# Shaping a nanobody against a RelE/ParE family toxin

The starting design is a 121-residue nanobody that lies across the strands and neighbouring loops of its target, a type II toxin-antitoxin system RelE/ParE family toxin from Xanthobacter. Every structure and binding effect here is computed rather than measured.

Target sequence: MRIVFRARALRHLREIEHYIGQDNPKAAAKVIVRLETAINILADHPFSAPAGTVAGTRQLTLPGSPYLVVYRVVGEEITILAVLHASRRIRS

Starting nanobody: QVQLQESGGGLVQAGGSLRLSCAASGRTSSIIFIGWYRQAPGKERELVATITSQGERYYADSVRGRFTIARDNAKNTVYLQMNSLNPEDTAVYYCNALTIDEEDEDVYDYWGQGTQVTVSS

Computed backbone of the complex, before any changes:
Amino acid sequence: MRIVFRARALRHLREIEHYIGQDNPKAAAKVIVRLETAINILADHPFSAPAGTVAGTRQLTLPGSPYLVVYRVVGEEITILAVLHASRRIRS
Amino acid sequence: QVQLQESGGGLVQAGGSLRLSCAASGRTSSIIFIGWYRQAPGKERELVATITSQGERYYADSVRGRFTIARDNAKNTVYLQMNSLNPEDTAVYYCNALTIDEEDEDVYDYWGQGTQVTVSS
Repeated sequence: MRIVFRARALRHLREIEHYIGQDNPKAAAKVIVRLETAINILADHPFSAPAGTVAGTRQLTLPGSPYLVVYRVVGEEITILAVLHASRRIRS
Repeated sequence: QVQLQESGGGLVQAGGSLRLSCAASGRTSSIIFIGWYRQAPGKERELVATITSQGERYYADSVRGRFTIARDNAKNTVYLQMNSLNPEDTAVYYCNALTIDEEDEDVYDYWGQGTQVTVSS
């Protein structure tokens, strides 16, 4: 399936990378790779994550990680709506 | 919009226990994370514990094993059970909700007014 990012979700990824990367660029790169890897698995398994409380959305959590990906599936397209951190507030 | 009301703060002796409550109202179905932050005098506000709409729990390392977050969906209330308290846990504790709006799909923060926890030696 095709994966498309909302502009907001791309901004969330850049902000995560920037925030971590200020102190630890190698850790920032690892986090981004983990997020991208988890998101890319959705192409083959679009319904593997449970439904979210916001109608029509699903929430993918990364095991052992404070990150959550909000997405939806419409036809053959997966739209990434947001990438959120449990403890850090990312500007919308 | 989401409104948050904390309760349960107070004075407790070291080694003691306390339970905080946060009642949520308004568009509570929009909540992705709800939980607790704290701020001690002269320090930055830090995460204590948070829980997702699906029940995934996250804790700061400093409270792991001592604090437990739980939610009661029937009452739209989140609890923080704090055990084995020490003076370093003294802070104002804030309830926080991180939401995603169904219409514009934007992310919003909401904060309570805070409740003081003081742990005496």

Numbering runs sequentially along each chain rather than following an antibody scheme. In CDR1, I32 and F33 rest against the target's L84, while CDR2 hydrogen-bonds to target Q59 through S53 and Q54. CDR3 brings I100 to the target's V54, and its acidic E105 and D106 to the target's arginines R6, R8 and R72. Framework residues Y37 and L47 meet target S87.

All mutations are in the nanobody. Each candidate is built from, and compared with, the best design so far, called the template.

## CDR1, CDR3 and the target's strands

The first candidate combines I32→T, F33→M, E56→P and I100→F. Beforehand, I32 touches target L68 and L84, F33 covers target L84 through A86, E56 grazes target T61, and I100 meets only target V54. Is binding preserved, improved or reduced?

It is predicted to improve, and this becomes the template. F100 spreads across the target's V54, V70, L81 and A82, while T32 keeps its predecessor's contacts and adds a hydrogen bond to target T53. M33 touches target L68 and A86, and P56 settles against target T61. A broad ring covering a hydrophobic patch is a plausible source of the gain, though no mutation is tested alone.

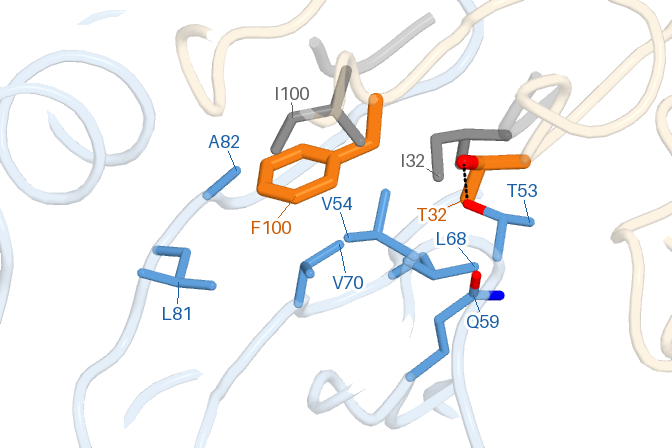
I100→F and I32→T near target T53, V54, L68 and V70, with old side chains gray, new ones orange and target residues blue. Only one of the repeated predictions is pictured each time, with dashes for its possible hydrogen bonds; the description keeps to bonds found in a majority of the models.

Next come I34→T and E105→K. I34 has no lasting target contact, whereas E105 forms salt bridges with target R6 and R72 and a backbone hydrogen bond to target R8. Should we worry about binding?

Yes, it is predicted to worsen sharply, with no reliable placement on the target. Reversing a charge beside arginines could be responsible, but so could a polar threonine at a position that may support the nanobody's fold.

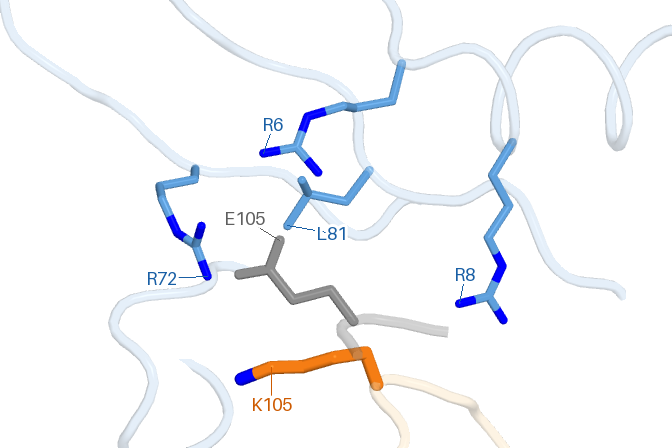
E105→K beside target R6, R8 and R72.

Now take N96→M, L98→I, F100→Y and Y108→L. N96 grazes target A86, L98 leans on target L84 and R89, F100 covers the hydrophobic patch, and Y108 touches target R91. Which direction does binding move?

Steeply downward, by prediction. M96 still only grazes the target, I98 makes just glancing contacts, Y100 no longer reaches target L81, and L108 loses steady contact. E105 also gives up target R72 to E102. Looser packing at several positions probably adds up.

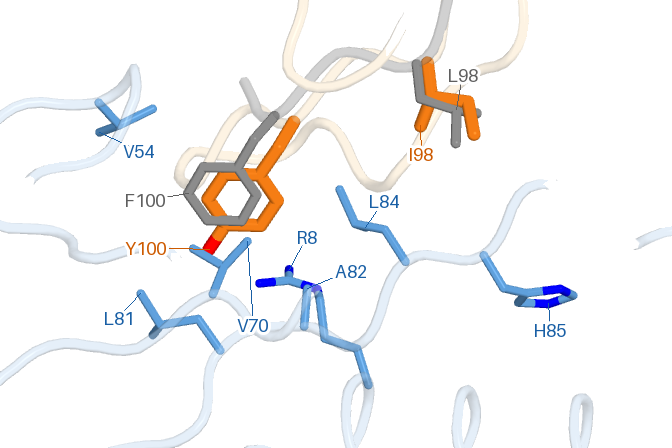
F100→Y and L98→I among target V54, V70, L81 and L84.

## CDR2 and the base of CDR3

Consider S30→A, T32→S and Y58→M. S30 brushes target T53, T32 hydrogen-bonds to it and touches target L68 and L84, and Y58 lies along the target's G64–P66 loop. Is this an improvement?

No, a large regression is predicted, and the pose becomes uncertain. Serine keeps threonine's hydroxyl but lacks its methyl group, and methionine lacks tyrosine's flat ring, so lost packing is a reasonable guess.

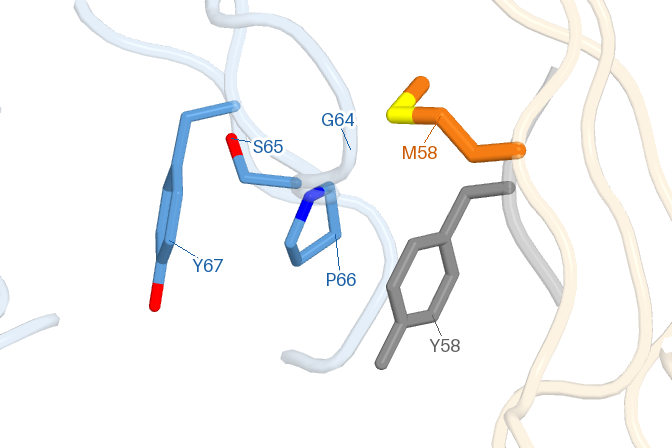
Y58→M beside target G64, S65 and P66.

The next candidate carries S53→L, D106→N, V107→L and Y108→H. S53 hydrogen-bonds to target Q59, D106 pairs with target R8, V107 touches target L84, and Y108 meets target R91. True or false: candidate and template bind about equally?

False; the candidate is expected to bind far worse, and no convincing complex emerges. Leucine cannot make serine's side-chain hydrogen bond and asparagine cannot form a salt bridge, either of which may matter.

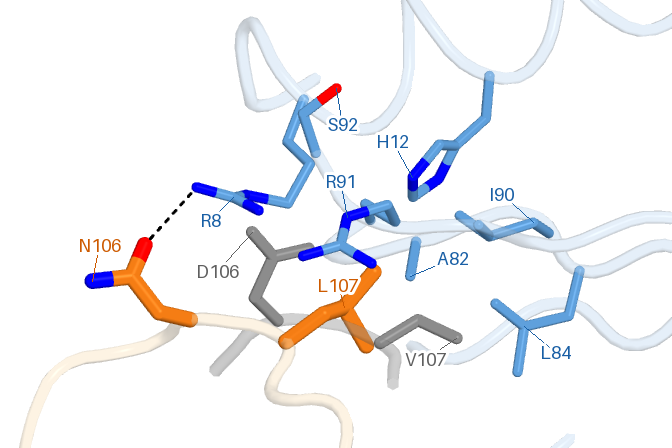
V107→L and D106→N near target R8, H12 and L84.

What about L98→F with Y108→I? L98 sits against target L84 and R89, and Y108 against target R91. Is the pair an upgrade?

No, it is a severe predicted downgrade, without a trustworthy pose. Position 98 has now fared badly with both a differently branched and a larger side chain, suggesting a particular fit for leucine, although Y108 changes both times too.

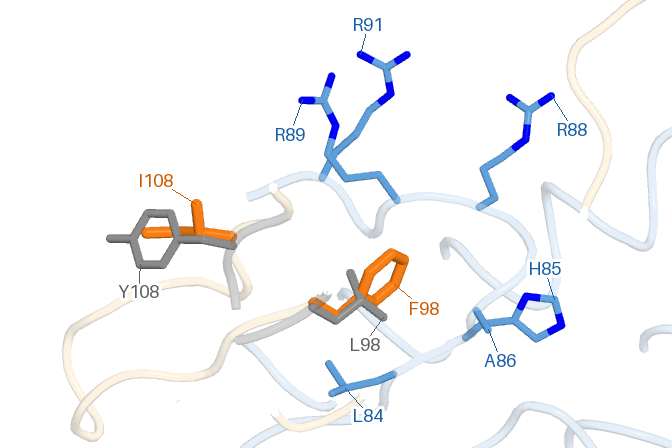
L98→F and Y108→I near target L84, R89 and R91.

Another candidate joins Q54→E, D106→Y and D109→T. Q54 touches target P50 and hydrogen-bonds to target Q59 and the backbone of A51. D106 pairs with target R8, while D109 skims target R89 and R91. Does binding hold, rise or fall?

It falls a long way in the prediction, which finds no dependable arrangement. Glutamate has glutamine's shape but cannot donate a side-chain hydrogen bond, and tyrosine removes the charge facing target R8. Both are plausible costs.

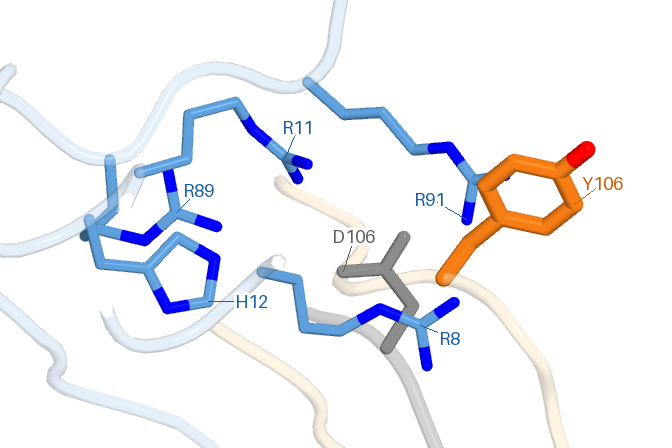
D106→Y near target R8, R11 and H12, with the candidate laid onto the template's pose.

## Aromatic and acidic side chains

Suppose two rings change, F100→Y and Y108→W. F100 covers target V54, V70, L81 and A82, and Y108 rests on target R91. Is there cause for concern?

Yes, predicted binding is much worse and the docking is unresolved. As in the earlier Y100 candidate, a hydroxyl may sit poorly on the hydrophobic patch, but the bulkier tryptophan could also be at fault.

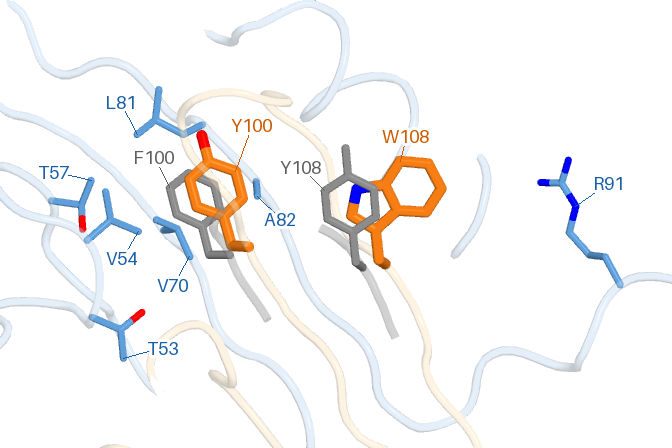
F100→Y and Y108→W, with target V54, V70, L81 and R91.

Then come P56→Y, L98→M, D106→S and D109→Y. P56 touches target T61, L98 meets target L84 and R89, D106 pairs with target R8, and D109 skims target R89 and R91. Which way does binding go?

The prediction points far downward and offers no firm pose. Removing two acids near target arginines may hurt, as may giving up proline's rigidity or leucine's shape.

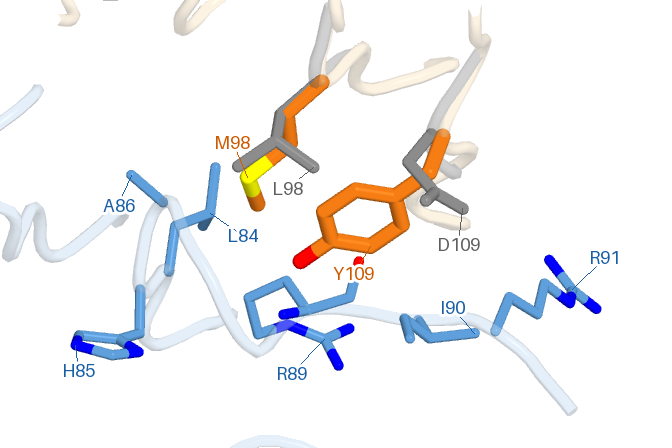
D109→Y and L98→M near target L84, R89 and R91, with the candidate overlaid on the template's pose.

Now try S30→T, E102→R, D104→G and D109→P. S30 brushes target T53, E102 touches target V54, D104 makes a backbone hydrogen bond to target R8, and D109 lies loosely by target R89 and R91. Does this represent an improvement?

No, the computed result is a major regression, with the nanobody's position left in doubt. CDR3 becomes much less negative against an arginine-rich surface, and glycine and proline may also reshape the loop.

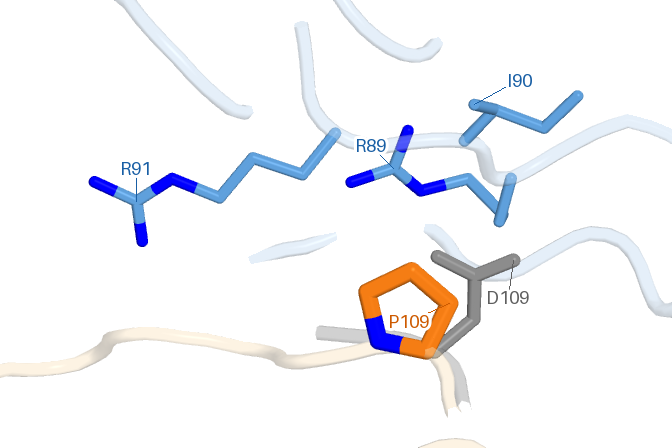
D109→P near target R89, I90 and R91, with the candidate placed in the template's pose.

Take Q54→Y, D106→Q and Y108→Q. Q54 hydrogen-bonds to target A51 and Q59, D106 pairs with target R8, and Y108 touches target R91. Would it be true to say that binding stays about equal?

False; it is predicted to be far weaker, with no credible binding mode. Tyrosine, like glutamate, probably cannot reproduce Q54's hydrogen bonds. Both candidates also remove D106, however, so the causes remain entangled.

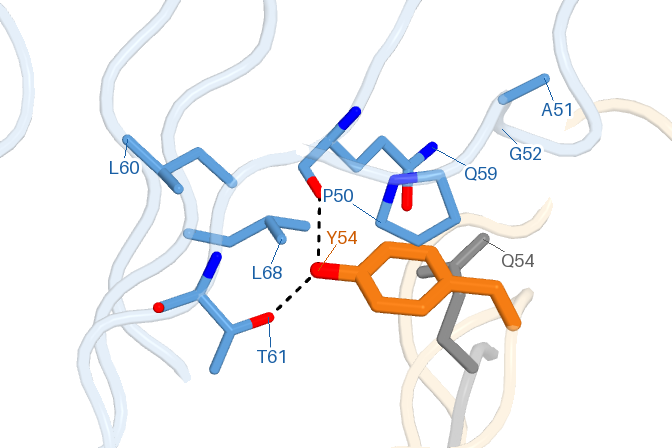
Q54→Y beside target P50, A51 and Q59.

## Along the CDR3 loop

The following candidate has T99→V, E105→K and V107→P. T99 makes no steady contact, E105 forms salt bridges with target R6 and R72, and V107 touches target L84. Is it an upgrade?

Yes, a predicted upgrade, and it becomes the template. K105 loses the salt bridges but keeps the backbone hydrogen bond to target R8, while E103 takes over pairing with target R6. P107 stays on target L84, and V99 remains out of contact. F100 lets go of target L81 but gains contact with target R8 and a backbone hydrogen bond to target T53.

Proline may stiffen the loop in a useful shape. Since K105 is tolerated here, its earlier poor showing may reflect I34→T or the absence of these two companions.

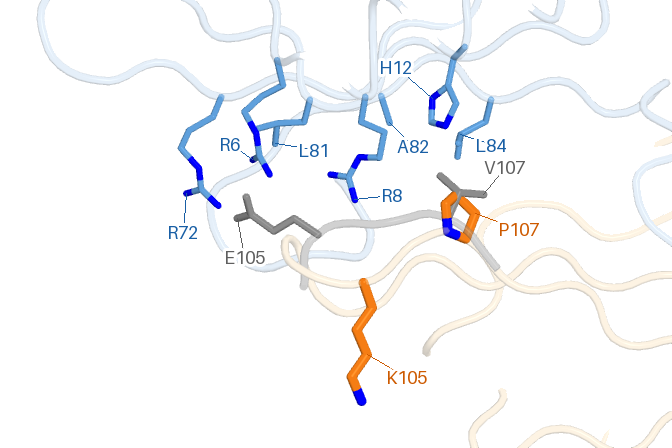
V107→P and E105→K near target R6, R8, R72 and L84.

On this template come S53→Q and D109→N. S53 hydrogen-bonds to target Q59, and D109 now has no steady partner. Is binding preserved, improved or reduced?

It is greatly reduced in the prediction, and no clear pose remains. Glutamine, like leucine before it, may be too large for position 53, although the lost charge at 109 could contribute.

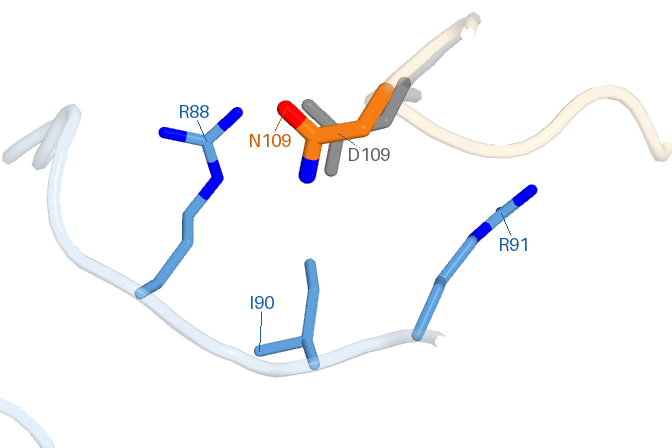
D109→N near target R88, I90 and R91, with the candidate superimposed on the template's pose.

Next are K105→L and D109→W. K105 bonds to target R8 through the backbone, while D109 makes no lasting contact. Should we fear for binding?

Yes, it is expected to worsen greatly. Yet L105 keeps the backbone bond, and W109 rests on target A86 and hydrogen-bonds to the backbone of target H85 and A86. Elsewhere, some contacts appear while others vanish, including F100's with target R8. The contacts do not readily explain so large a drop.

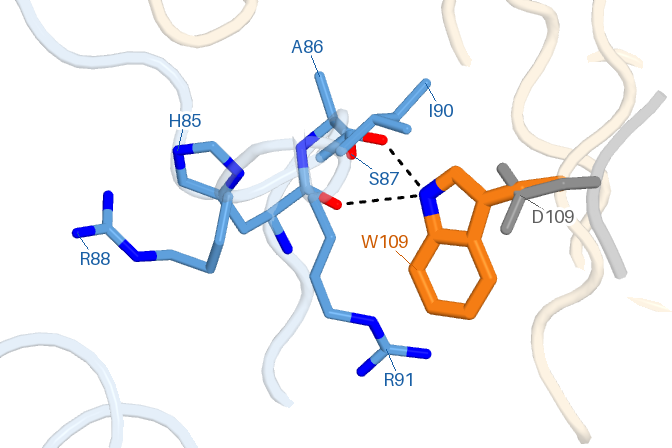
D109→W beside target H85, A86 and S87.

Consider I31→Y with F100→H. I31 grazes target T53, and F100 nestles among target R8, V54, V70, A82 and L84. Where does binding move?

Sharply downward, according to a prediction that cannot place the nanobody securely. Histidine keeps a ring but is smaller and more polar, which likely suits this patch poorly. The added bulk at 31 may matter too.

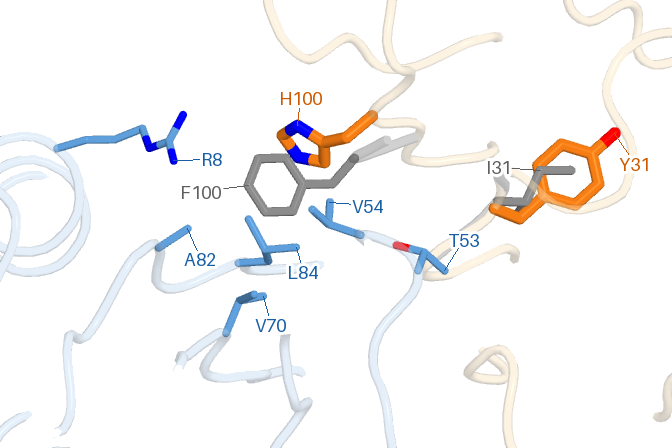
F100→H and I31→Y near target T53, V54 and V70, with the candidate laid onto the template's pose.

Now come D106→Y and Y108→S. In this template D106 forms a salt bridge with target R11, and Y108 has no steady contact. Is the candidate an improvement?

No, a steep regression is predicted, with an unreliable pose. Losing the salt bridge is a likely cost, and Y108 might support the loop even without touching the target.

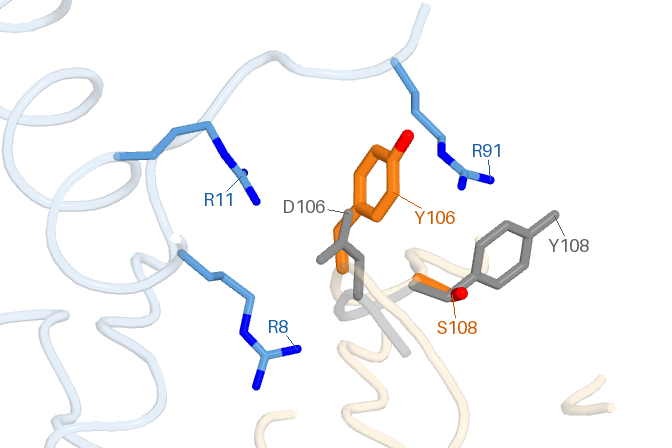
D106→Y and Y108→S near target R8, R11 and R91, with the candidate set in the template's pose.

## Around target T53 and L68

Here the mutations are T32→L, Y58→R, L98→V and F100→L. T32 hydrogen-bonds to target T53 and touches target L68, Y58 lines target G64–P66, L98 meets target L84, and F100 covers the patch around target V70. True or false: binding is about the same?

False; it is modelled as far worse, with no settled complex. A hydroxyl and two rings disappear together. Hydrophobicity alone may be insufficient at 100, where the start's isoleucine reaches less of the patch than phenylalanine.

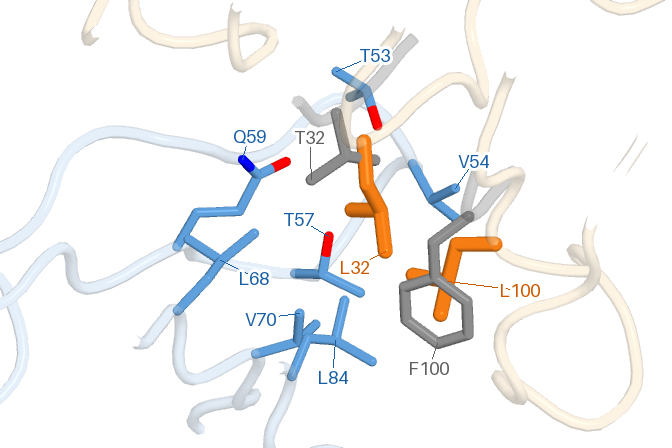
F100→L and T32→L among target T53, V54, L68 and V70.

What of T52→W with Y58→M? T52 touches target L68, and Y58 lies along target G64–P66. Is this an upgrade?

No, it is a large predicted downgrade, and the placement is doubtful. Tryptophan may crowd target L68, while methionine again removes the ring from the neighbouring target loop.

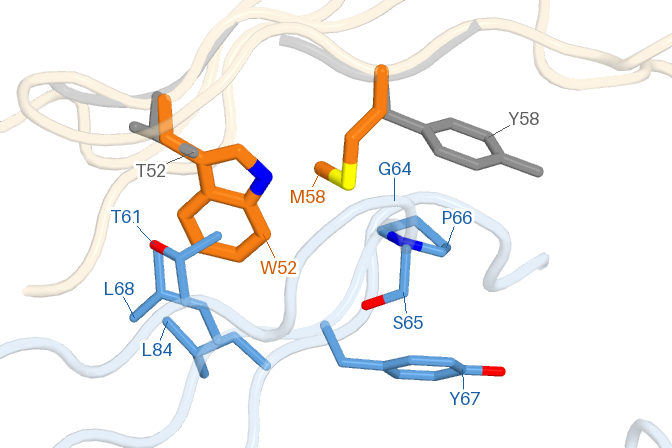
Y58→M and T52→W near target G64, P66 and L68, with the candidate overlaid on the template's pose.

Take S30→T together with D101→Y. S30 only brushes target T53, and D101 only brushes target V54. Is binding preserved, improved or reduced?

It is predicted to improve, so both mutations are kept. The nanobody shifts on the target: Y101 makes a backbone hydrogen bond to target R8, while T30 still just brushes target T53. T32 trades its hydrogen bond to target T53 for close contact there and a backbone bond to target Q59, and M33 reaches target P66. The gain may come from this overall reseating more than from either new side chain.

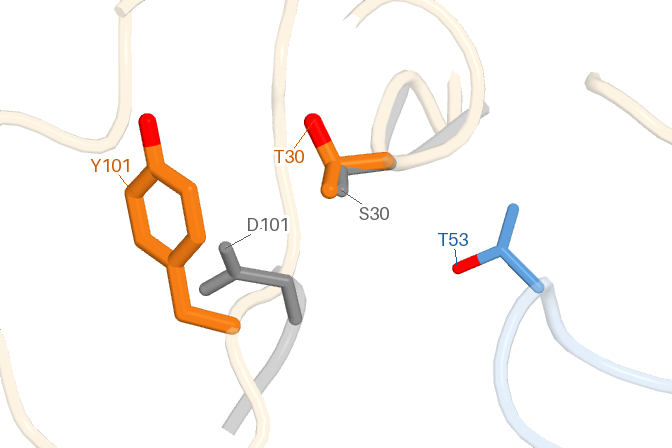
D101→Y and S30→T with target T53, the previous nanobody laid onto the new pose.

## The whole interface

That last candidate is the best overall, carrying S30→T, I32→T, F33→M, E56→P, T99→V, I100→F, D101→Y, E105→K and V107→P. It is predicted to bind far better than the start, though its modelled interface is only moderately certain.

Final nanobody: QVQLQESGGGLVQAGGSLRLSCAASGRTSTITMIGWYRQAPGKERELVATITSQGPRYYADSVRGRFTIARDNAKNTVYLQMNSLNPEDTAVYYCNALVFYEEDKDPYDYWGQGTQVTVSS

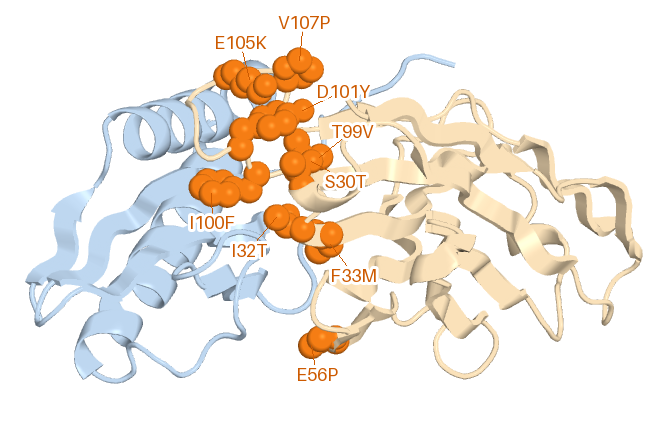
The final complex, with the target pale blue, the nanobody pale orange and side chains that differ from the start as orange spheres.

Because mutations always come in groups, the preferences at single positions are inferences. The predictions favor phenylalanine at 100 over the target's V54, V70, L81 and A82, supported by leucine at 98 against target L84. In CDR1 and CDR2, they favor threonine at 32 by target T53 and L68, a small serine at 53 bonding to target Q59, glutamine at 54 by target P50 and A51, and tyrosine at 58 by target G64.

They also favor a CDR3 that offers backbone hydrogen bonds to target R8 and acids to nearby arginines, finally E102 to target R72 and D104 to target R11. Which acid does the pairing can change. Y108 and D109 end up hydrogen-bonding to target H85 and S87, respectively. D106 is less clear: every candidate replacing it fares badly, yet it finishes near the like-charged target E15.

The predictions argue against polar rings at 100, bulky residues at 52 and 53, replacing L98 or Y58, and stripping several acids from CDR3 at once.